The target was a bacterial flavodoxin-like domain-containing protein.

Target sequence: MSNQSIKIIYASTSGNVEVVCDTVAEFLKEKGIESELFRSEQTSIDLIRENSLFLFATSTWENGTLNPFYMKLYKEMNELDLTGKRAGFIGLGDIRYEPVLFCAGLDVLKKRFTEKGGEEIHVNLKLNGDPYEFLDTVVKIWVDNFIKVLNKENDSKK
Starting binder: MLSEEERERAKELLAAAIELYNRTDSREGRRALARIIHDLKKALGNDKTVDDFIRRILRQYDF

Backbone model:
């Protein structure tokens, strides 16, 4: 079987998460890694059921809750066994408003994924404030390291 | 600095841009609107009152 592309599923209500995900996809492509972007609110749970490697991206919503655009998929994941699936996690938040609950919406999604058997495969990318300040620095470095983790796993599965 | 009248007009523009962003499926269109939203938020001071305004806008739309 050929390598499958990374499915990037994201919730973006005002553009910031989408810009980060576009940038991640561009950096992956520069390294020869295929990816495809899916808006969470337009995504069937079948995408998750039929694939094995994901990036989940969301901003934190009111009082540290999950972005409403992810709610349908979040609920549907509760009915799945996600054993054998791997994911990285990308969160946007603003510590000025919720210092204790920074990126807590991402944590809600991650907890469901791992409780259902999914594997978290890299340190989370958590961006504070204006993501445009971090695209060519923090995000790029994070993607480079994510690729190293993927390559190491692929080598150990020979 | 934006006057109070200019702030109110900027909020009207921000609301329209968010509505269009969420109704647009074109990648180019969404990218352009995302930049406009970003710049309007910065012009408005990028504070909690602007964030609360955005959340009120988003609650009006069926997702």
């Amino acid at each position: 079987m050929s390598n499958q592309s990374i499915k990037i599923i994201y919730a973006s209500t005002s553009g910031n998460v989408e810009v980060v995900c576009d940038t991640v996809a561009e950096f992956l492509k520069e390294k020869g890694i295929e990816s495809e972007l899916f808006r969470s609110e337009q995504t069937s749970i079948d995408l998750i059921r039929e694939n094995s490697l994901f990036l989940f991206a969301t901003s934190t919503w009111e009082n540290g809750t999950l972005n409403p655009f992810y709610m349908k998929l979040y609920k549907e994941m509760n009915e799945l066994d996600l054993t054998g699936k791997r994911a990285g996690f990308i969160g946007l938040g603003d510590i000025r408003y919720e210092p204790v609950l920074f990126c807590a919406g991402l944590d809600v999604l991650k907890k469901r994924f791992t409780e259902k058997g999914g594997e978290e495969i890299h340190v989370n990318l958590k961006l504070n404030g204006d993501p445009y300040e971090f695209l060519d620095t923090v995000v790029k470095i994070w993607v480079d390291n994510f690729i190293k983790v993927l390559n190491k796993e692929n080598d150990s599965k020979k | 600095m934006l006057s109070e009248e200019e702030r109110e007009r900027a909020k009207e523009l921000l609301a329209a841009a968010i509505e269009l962003y969420n109704r647009t499926d074109s990648r180019e269109g969404r990218r352009a609107l995302a930049r406009i939203i970003h710049d309007l938020k910065k012009a408005l001071g990028n504070d909690k009152t602007v964030d609360d305004f955005i959340r009120r806008i988003l609650r009006q739309y069926d997702f």

Nothing here was tested at the bench: the structures and the gains or losses in binding alike are computed predictions.

Grafting p.Arg55His and p.Leu58Ile onto the starting design, the first incumbent, was predicted to improve its grip on the target, and both replacements were carried forward. On helix 3 of the binder, Arg55 had made only slight contact with target Glu62, whereas His55 packed against target Trp61 and Glu62 and hydrogen-bonded to Glu62. Ile58 kept Leu58's packing on target Thr13 and Trp61 and added Phe69. The extra packing on aromatic residues may explain the gain, but the two replacements were not separated.

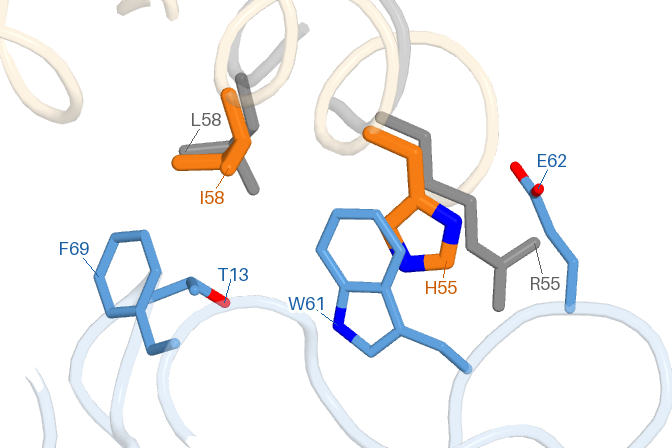
Close-up of p.Leu58Ile and p.Arg55His, with the old side chains in gray, the new ones in orange and target residues Thr13, Trp61, Glu62 and Phe69 in blue. Each close-up shows one of several predicted models, with close polar atoms joined by dashes; a bond that most other predictions lack is treated as absent in the text.

With p.His38Ile and p.Arg59His in place, the binder was expected to bind the target far worse, and the incumbent stood. His38, on helix 2, had hydrogen-bonded to target Asp130 and packed on Asp130 and Tyr132; Ile38 packed on Asn16 and Tyr132 instead. In the C-terminal loop, Arg59 had formed a salt bridge with target Glu62, while His59 only packed on Trp61. Loss of that charge pairing probably contributed, though either replacement could have done the damage.

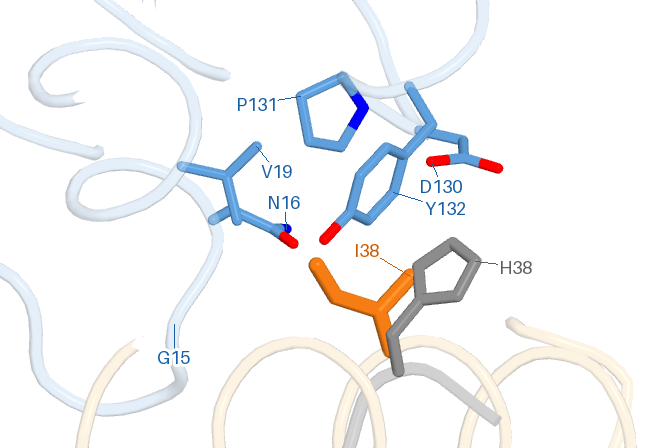
Close-up of p.His38Ile, with target residues Gly15, Asn16, Val19, Asp130, Pro131 and Tyr132 drawn.

For the binder in complex with the target, p.Arg30Lys with p.Arg31Leu was modelled as an affinity-reducing change, and it was not kept. Both positions lie on helix 2. Arg30 had packed on target Glu18 and Arg39 and paired with the charge of Glu18; Lys30 kept the packing but lost the salt bridge. Arg31 had bridged to target Asp22 and Glu26, whereas Leu31 packed on Glu18, Val19 and Asp22. Binder Asp25 also lost its contacts with Arg39 and Gln42. Weaker charge pairing with an acidic stretch of the target is a likely cause.

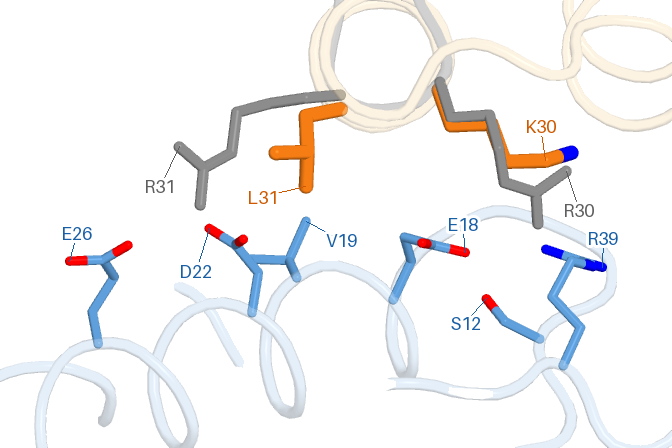
Close-up of p.Arg30Lys and p.Arg31Leu, with target residues Ser12, Glu18, Val19, Asp22, Glu26 and Arg39 drawn.

The variant combining p.Arg30Lys and p.Arg59Ala seemed, by prediction, to bind the target far less strongly than the incumbent, which was retained. The replaced arginines had formed salt bridges with target Glu18 and Glu62, respectively. The model gave no reliable placement for the variant, so its new contacts could not be read. Alanine carries no charge to pair with Glu62, which may account for part of the loss.

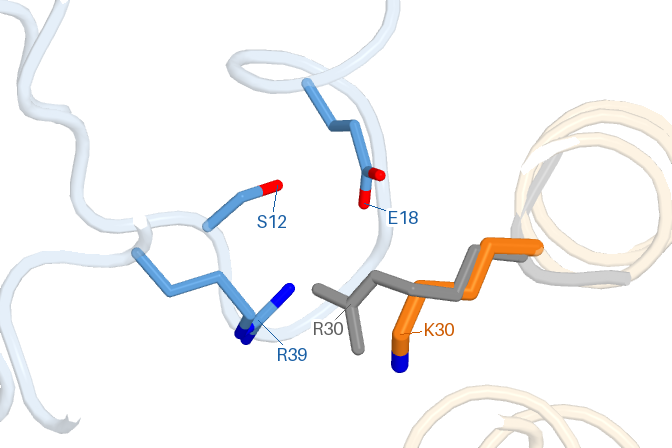
Close-up of p.Arg30Lys, with target residues Ser12, Glu18 and Arg39 drawn.

Grafting p.Ile18Asp onto the incumbent was predicted to loosen its grip on the target severely, and the replacement was dropped. Ile18, on helix 1, had packed on target Ser14; Asp18 hydrogen-bonded to the same residue. Elsewhere, binder His55 lost its hydrogen bond to Glu62. A charged side chain was probably a poor substitute for a nonpolar one here, although these modest contact changes do not fully explain so large a loss.

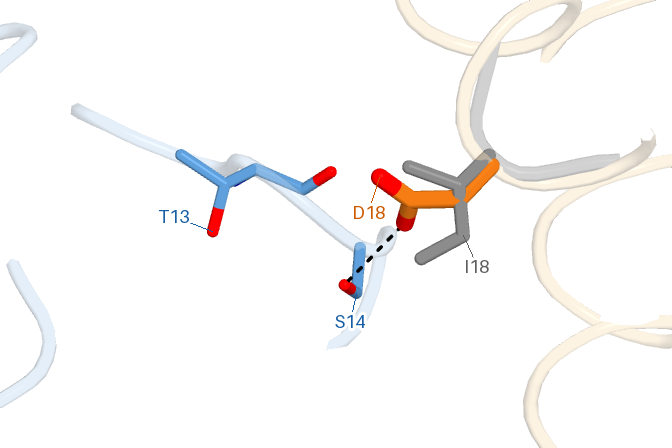
Close-up of p.Ile18Asp, with target residues Thr13 and Ser14 drawn.

With p.Tyr21Trp and p.Arg59Tyr in place, the binder was expected to bind the target far worse, so the incumbent remained. Tyr21, on helix 1, had hydrogen-bonded to target Ser12 and Glu18 and packed along Thr13, Ser14, Gly15 and Glu18. Trp21 kept that packing and the bond to Glu18, but not the one to Ser12. Tyr59 packed on Trp61 without Arg59's salt bridge to Glu62. Neighboring Asn22 also lost its side-chain hydrogen bond to the backbone of Thr13, perhaps because tryptophan is bulkier.

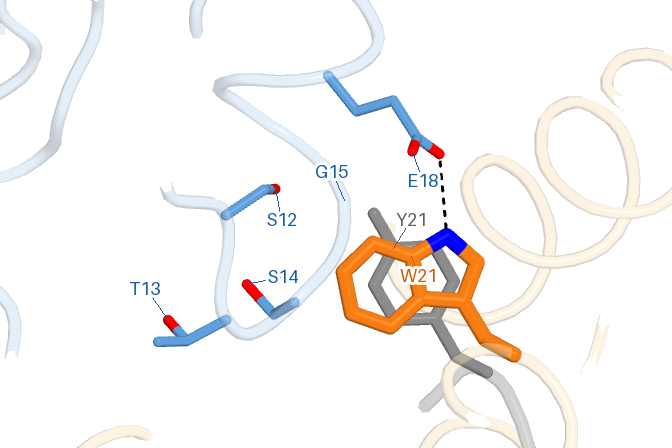
Close-up of p.Tyr21Trp, with target residues Ser12, Thr13, Ser14, Gly15 and Glu18 drawn.

For the binder in complex with the target, p.Ile58Val was modelled as an affinity-neutral change, and the incumbent kept Ile58. On helix 3, Val58 packed on the same target residues as Ile58 had: Thr13, Trp61 and Phe69. The hydrogen bond from binder His55 to Glu62 disappeared without a predicted penalty. The similar shape and nonpolar character of the two side chains plausibly explain the result.

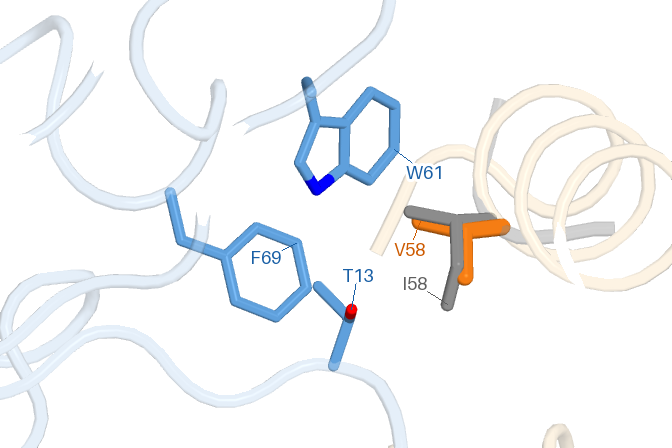
Close-up of p.Ile58Val, with target residues Thr13, Trp61 and Phe69 drawn.

The variant carrying p.Tyr21Phe and p.Arg59Trp seemed, by prediction, to bind the target less strongly than the incumbent, and neither replacement was adopted. Phe21 preserved Tyr21's packing on target Thr13, Ser14, Gly15 and Glu18 but lost the hydrogen bonds to Ser12 and Glu18. Trp59 packed on target Trp61 and Pro68, giving up the salt bridge to Glu62. The added aromatic packing probably did not repay the lost polar contacts.

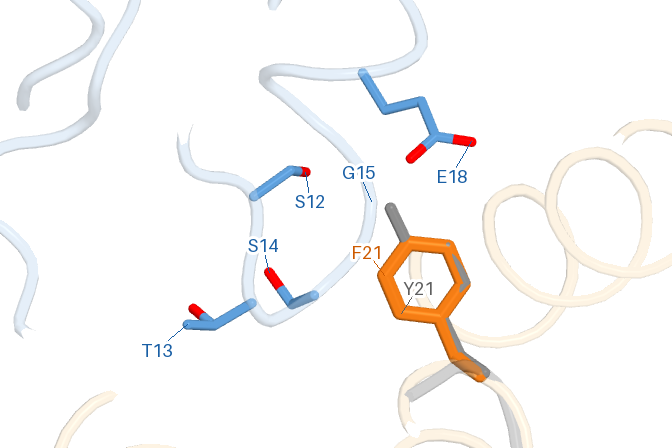
Close-up of p.Tyr21Phe, with target residues Ser12, Thr13, Ser14, Gly15 and Glu18 drawn.

Grafting p.Tyr21Phe and p.Ile58Leu onto the incumbent was predicted to loosen its grip on the target, and both were set aside. Phe21 again packed like tyrosine but lacked its hydrogen bonds to Ser12 and Glu18. Leu58 restored the starting residue, keeping contact with target Thr13 and Trp61 but losing Phe69. Binder Arg31 also lost its salt bridge with Asp22. The missing tyrosine hydroxyl is a likely factor, but the shares of the two replacements remain unknown.

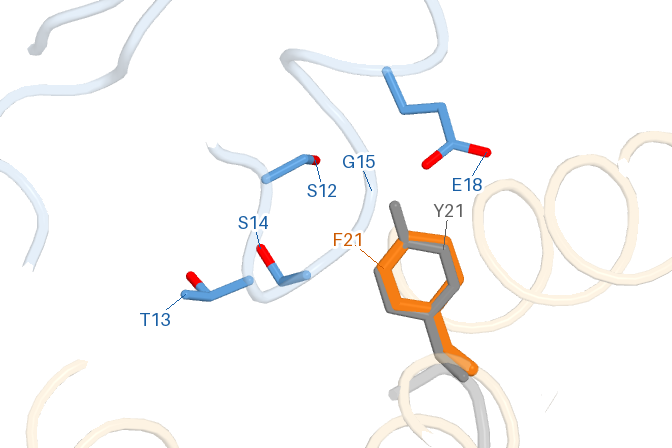
Close-up of p.Tyr21Phe in the variant that also carried p.Ile58Leu, with target residues Ser12, Thr13, Ser14, Gly15 and Glu18 drawn.

With p.Arg30Tyr and p.Ile37Thr in place, the binder was expected to bind the target far worse, and it did not displace the incumbent. Tyr30 still packed on target Glu18 and Arg39, but the salt bridge to Glu18 was gone. Also on helix 2, Ile37 had packed on target Ser14, which Thr37 scarcely reached. Binder Asp25 lost its salt bridge to Arg39 and its hydrogen bond to Gln42, while Tyr21 gained contacts with Arg39. The loss of charge pairing probably mattered, with an unknown share due to position 37.

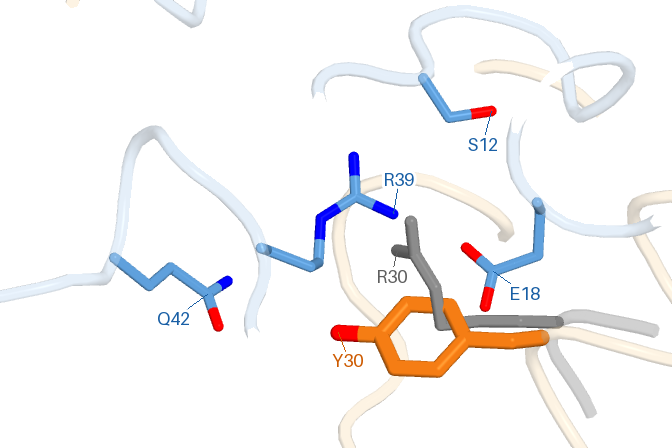
Close-up of p.Arg30Tyr, with target residues Ser12, Glu18, Arg39 and Gln42 drawn.

For the binder in complex with the target, p.Arg30Asp with p.Ala34Leu was modelled as a strongly affinity-reducing change, leaving the incumbent in place. Arg30 had paired with target Glu18, and Ala34, one turn along helix 2, had packed on target Gly15. No dependable pose emerged for the variant, so the new contacts remain unknown. A negative charge placed near Glu18 would be expected to repel it, but the effect of the larger leucine could not be separated.

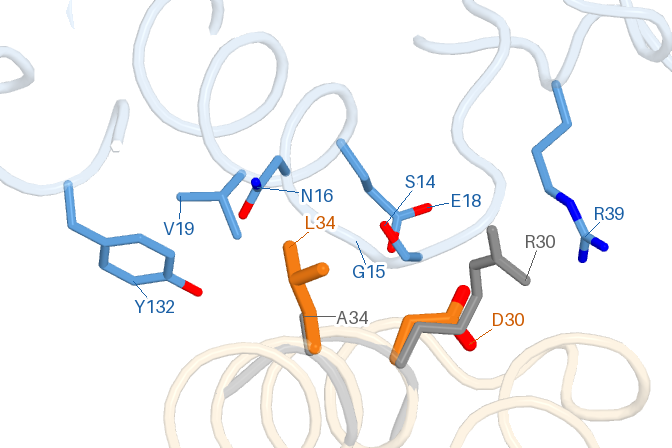
Close-up of p.Arg30Asp and p.Ala34Leu, with the variant laid onto the earlier design's pose and target residues Ser14, Gly15, Asn16, Glu18, Val19, Arg39 and Tyr132 drawn.

The variant with p.Ile18Val and p.Arg31Phe seemed, by prediction, to bind the target about as strongly as the incumbent, which was left unchanged. Val18 lost Ile18's packing on target Ser14 and made only light contact with Thr13. Phe31 exchanged Arg31's salt bridges to Asp22 and Glu26 for packing on Glu18, Val19 and Asp22. That new packing may have offset the lost charge pairing.

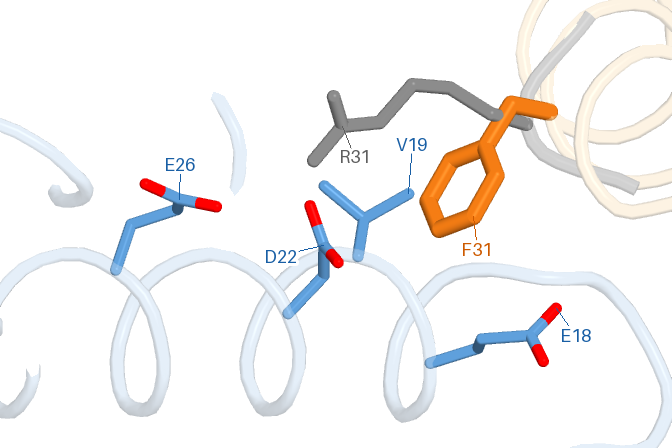
Close-up of p.Arg31Phe, with target residues Glu18, Val19, Asp22 and Glu26 drawn.

Grafting p.Asp51Leu onto the incumbent was predicted to improve its grip on the target, and the variant became the new incumbent. Asp51, on helix 3, had sat near target Asp94, which has the same charge. Leu51 packed on Asp94, Arg96 and Tyr97, and its backbone hydrogen-bonded to Tyr97. The binder shifted in the model: Lys42 gained a salt bridge with Asp130 and the Asn46 side chain a hydrogen bond to Arg96, while Asn22 lost its packing on Phe69. Relief of charge repulsion, together with new nonpolar packing, probably helped.

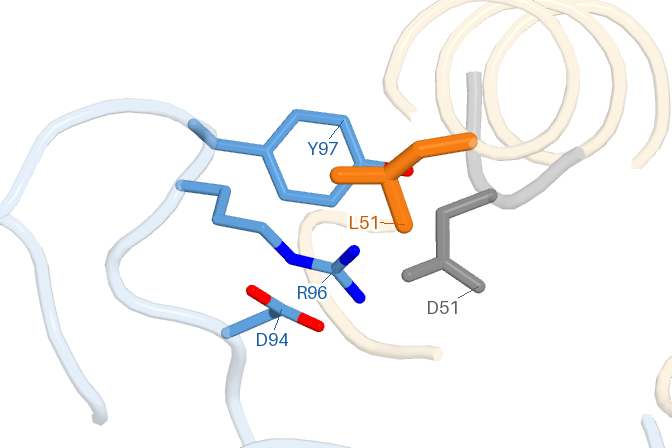
Close-up of p.Asp51Leu, with the old binder laid onto the new pose and target residues Asp94, Arg96 and Tyr97 drawn.

With p.Asn46Trp in place, the binder was expected to bind the target worse, so the incumbent kept Asn46. This loop residue had hydrogen-bonded to target Arg96 through both backbone and side chain. Trp46 kept only the backbone bond and packed on Asp130. The pose shifted, and Leu51 lost its packing on Arg96 and its backbone bond to Tyr97. Tryptophan's bulk may have disturbed this neighboring contact.

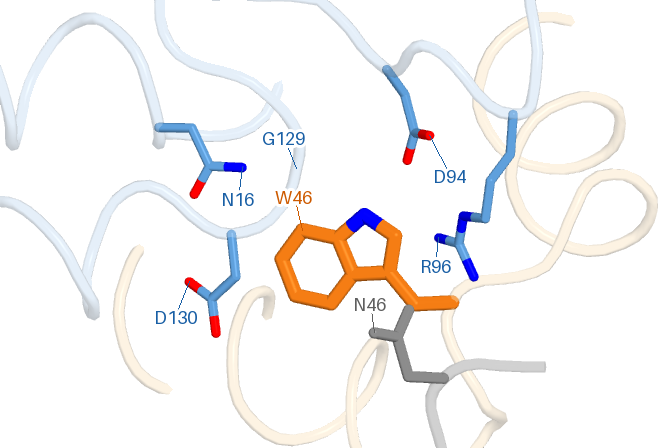
Close-up of p.Asn46Trp, with target residues Asn16, Asp94, Arg96, Gly129 and Asp130 drawn.

For the binder in complex with the target, p.Arg30Asp alone was modelled as a strongly affinity-reducing change, and Arg30 was retained. Asp30 formed a salt bridge with target Arg39 but now faced the like charge of Glu18, where Arg30 had found an opposite one. The pose shifted, and binder Asp25 lost its own salt bridge to Arg39 and its hydrogen bond to Gln42. Repulsion from Glu18 probably outweighed the new pairing.

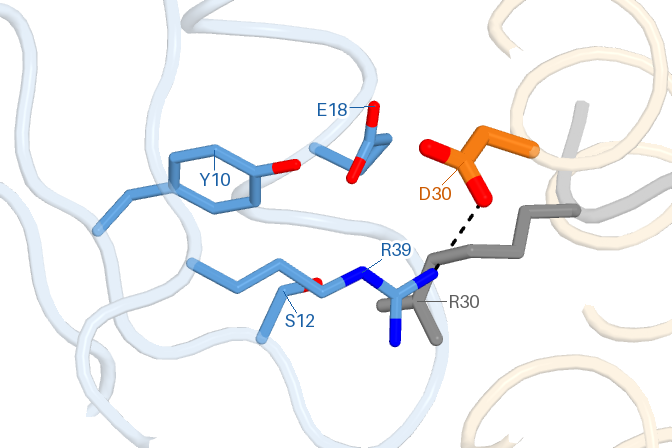
Close-up of p.Arg30Asp, with target residues Tyr10, Ser12, Glu18 and Arg39 drawn.

The variant with p.Thr24Ser and p.Asp47Thr seemed, by prediction, to bind the target more strongly than the incumbent, and it took over that role. Both residues lie in loops. Thr24 had only brushed target Arg39, whereas the backbone of Ser24 hydrogen-bonded to it. Asp47 had no steady partner, and Thr47 lightly touched Arg96. Elsewhere, Asp52 gained a hydrogen bond to Tyr97, but Arg27 lost its salt bridge to Asp22 and His38 its bond to Asp130. This mixed picture does not clearly explain the gain or assign it to either replacement.

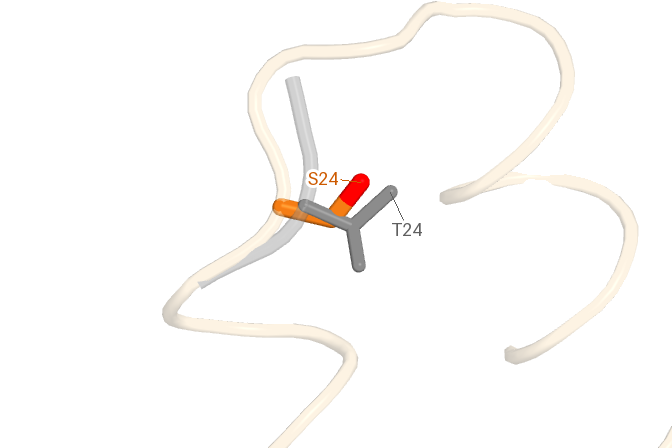
Close-up of p.Thr24Ser, with no target residue close enough to be drawn.

Grafting p.Asp62Met onto the incumbent was predicted to loosen its grip on the target severely, and Asp62 was kept. Near the binder's C-terminus, Asp62 had packed on target Ser59, Leu92 and Gly93, and its side chain had hydrogen-bonded to the backbone of Thr60. Met62 packed on Phe69 instead. Binder Arg31 also lost its salt bridge with Glu18. Methionine's inability to replace the polar contact with Thr60 is a probable reason.

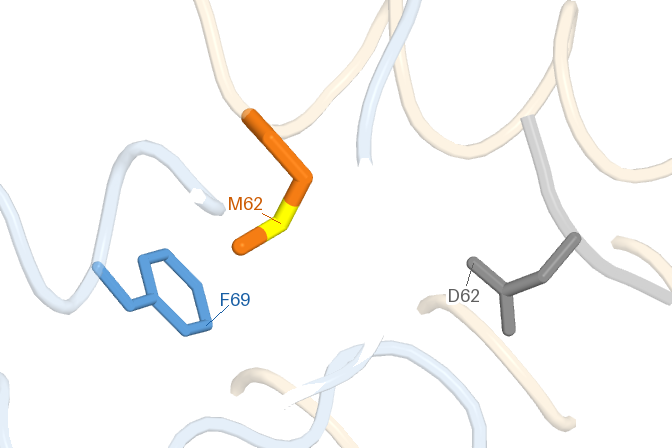
Close-up of p.Asp62Met, with the old binder laid onto the new pose and target residue Phe69 drawn.

With p.Arg30Met and p.Ala34Val in place, the binder was expected to bind the target far worse, and the incumbent was retained. Met30 packed on target Arg39 but lost both the packing and the salt bridge that Arg30 had made with Glu18. Val34 packed on Glu18, where Ala34 had lightly touched Gly15, Val19 and Tyr132. The pose shifted, and the bonds from binder Ser24 and Asp25 to Arg39 were lost. An uncharged side chain at position 30 probably weakened this region, though the valine may have contributed.

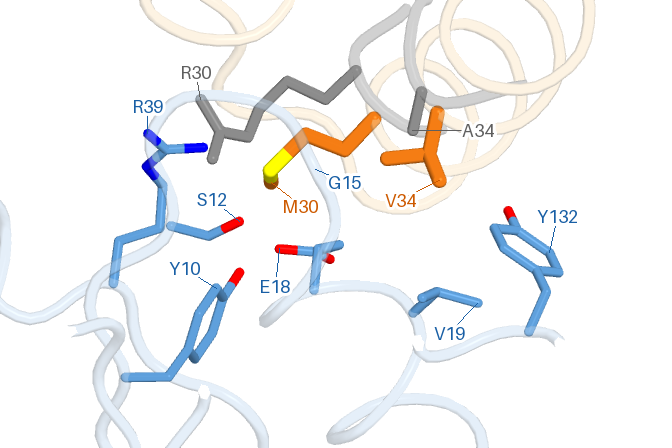
Close-up of p.Arg30Met and p.Ala34Val, with target residues Tyr10, Ser12, Gly15, Glu18, Val19, Arg39 and Tyr132 drawn.

The best design overall was therefore the variant that introduced Ser24 and Thr47, which also carried His55, Ile58 and Leu51. It was predicted to bind far more strongly than the starting binder.

Final binder: MLSEEERERAKELLAAAIELYNRSDSREGRRALARIIHDLKKALGNTKTVLDFIHRIIRQYDF

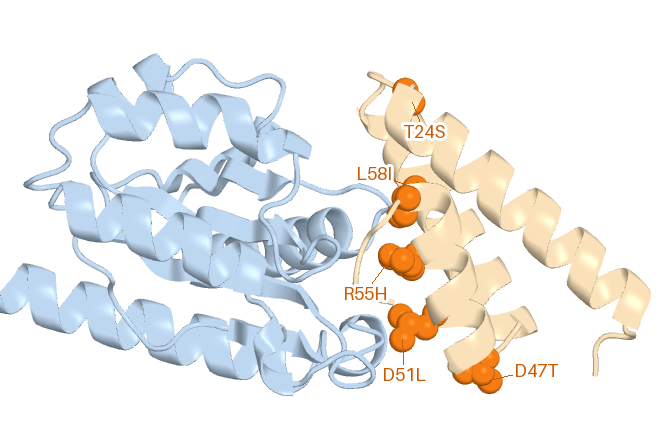
The whole final complex, with the target in pale blue, the binder in pale orange and the side chains that differ from the start shown as orange spheres.

Overall, the predictions favored a binder that meets the target's acidic residues with positive charge and its exposed aromatic residues with compact nonpolar groups. Position 30 called for arginine beside Glu18 and Arg39: aspartate alone was strongly unfavorable, and lysine, tyrosine and methionine fared badly in combinations. Arginine at 59, opposite Glu62, and tyrosine at 21, bonded to Ser12 and Glu18, also appeared valuable, though their replacements were only tested in pairs. Position 31 seemed more tolerant, since phenylalanine was neutral alongside valine at 18.

Position 18 favored a nonpolar side chain over aspartate, and position 58 accepted isoleucine or valine, with leucine less certain. Leucine suited position 51, near Asp94, Arg96 and Tyr97, better than aspartate. Asparagine at 46 and aspartate at 62 were worth keeping for their polar contacts with Arg96 and the backbone of Thr60. The predictions advised against negative charge near Glu18 or Asp94, tryptophan at 46 and methionine at 62. Enlarging Ala34 or replacing His38 or Ile37 also looked risky, but those changes were never tested alone.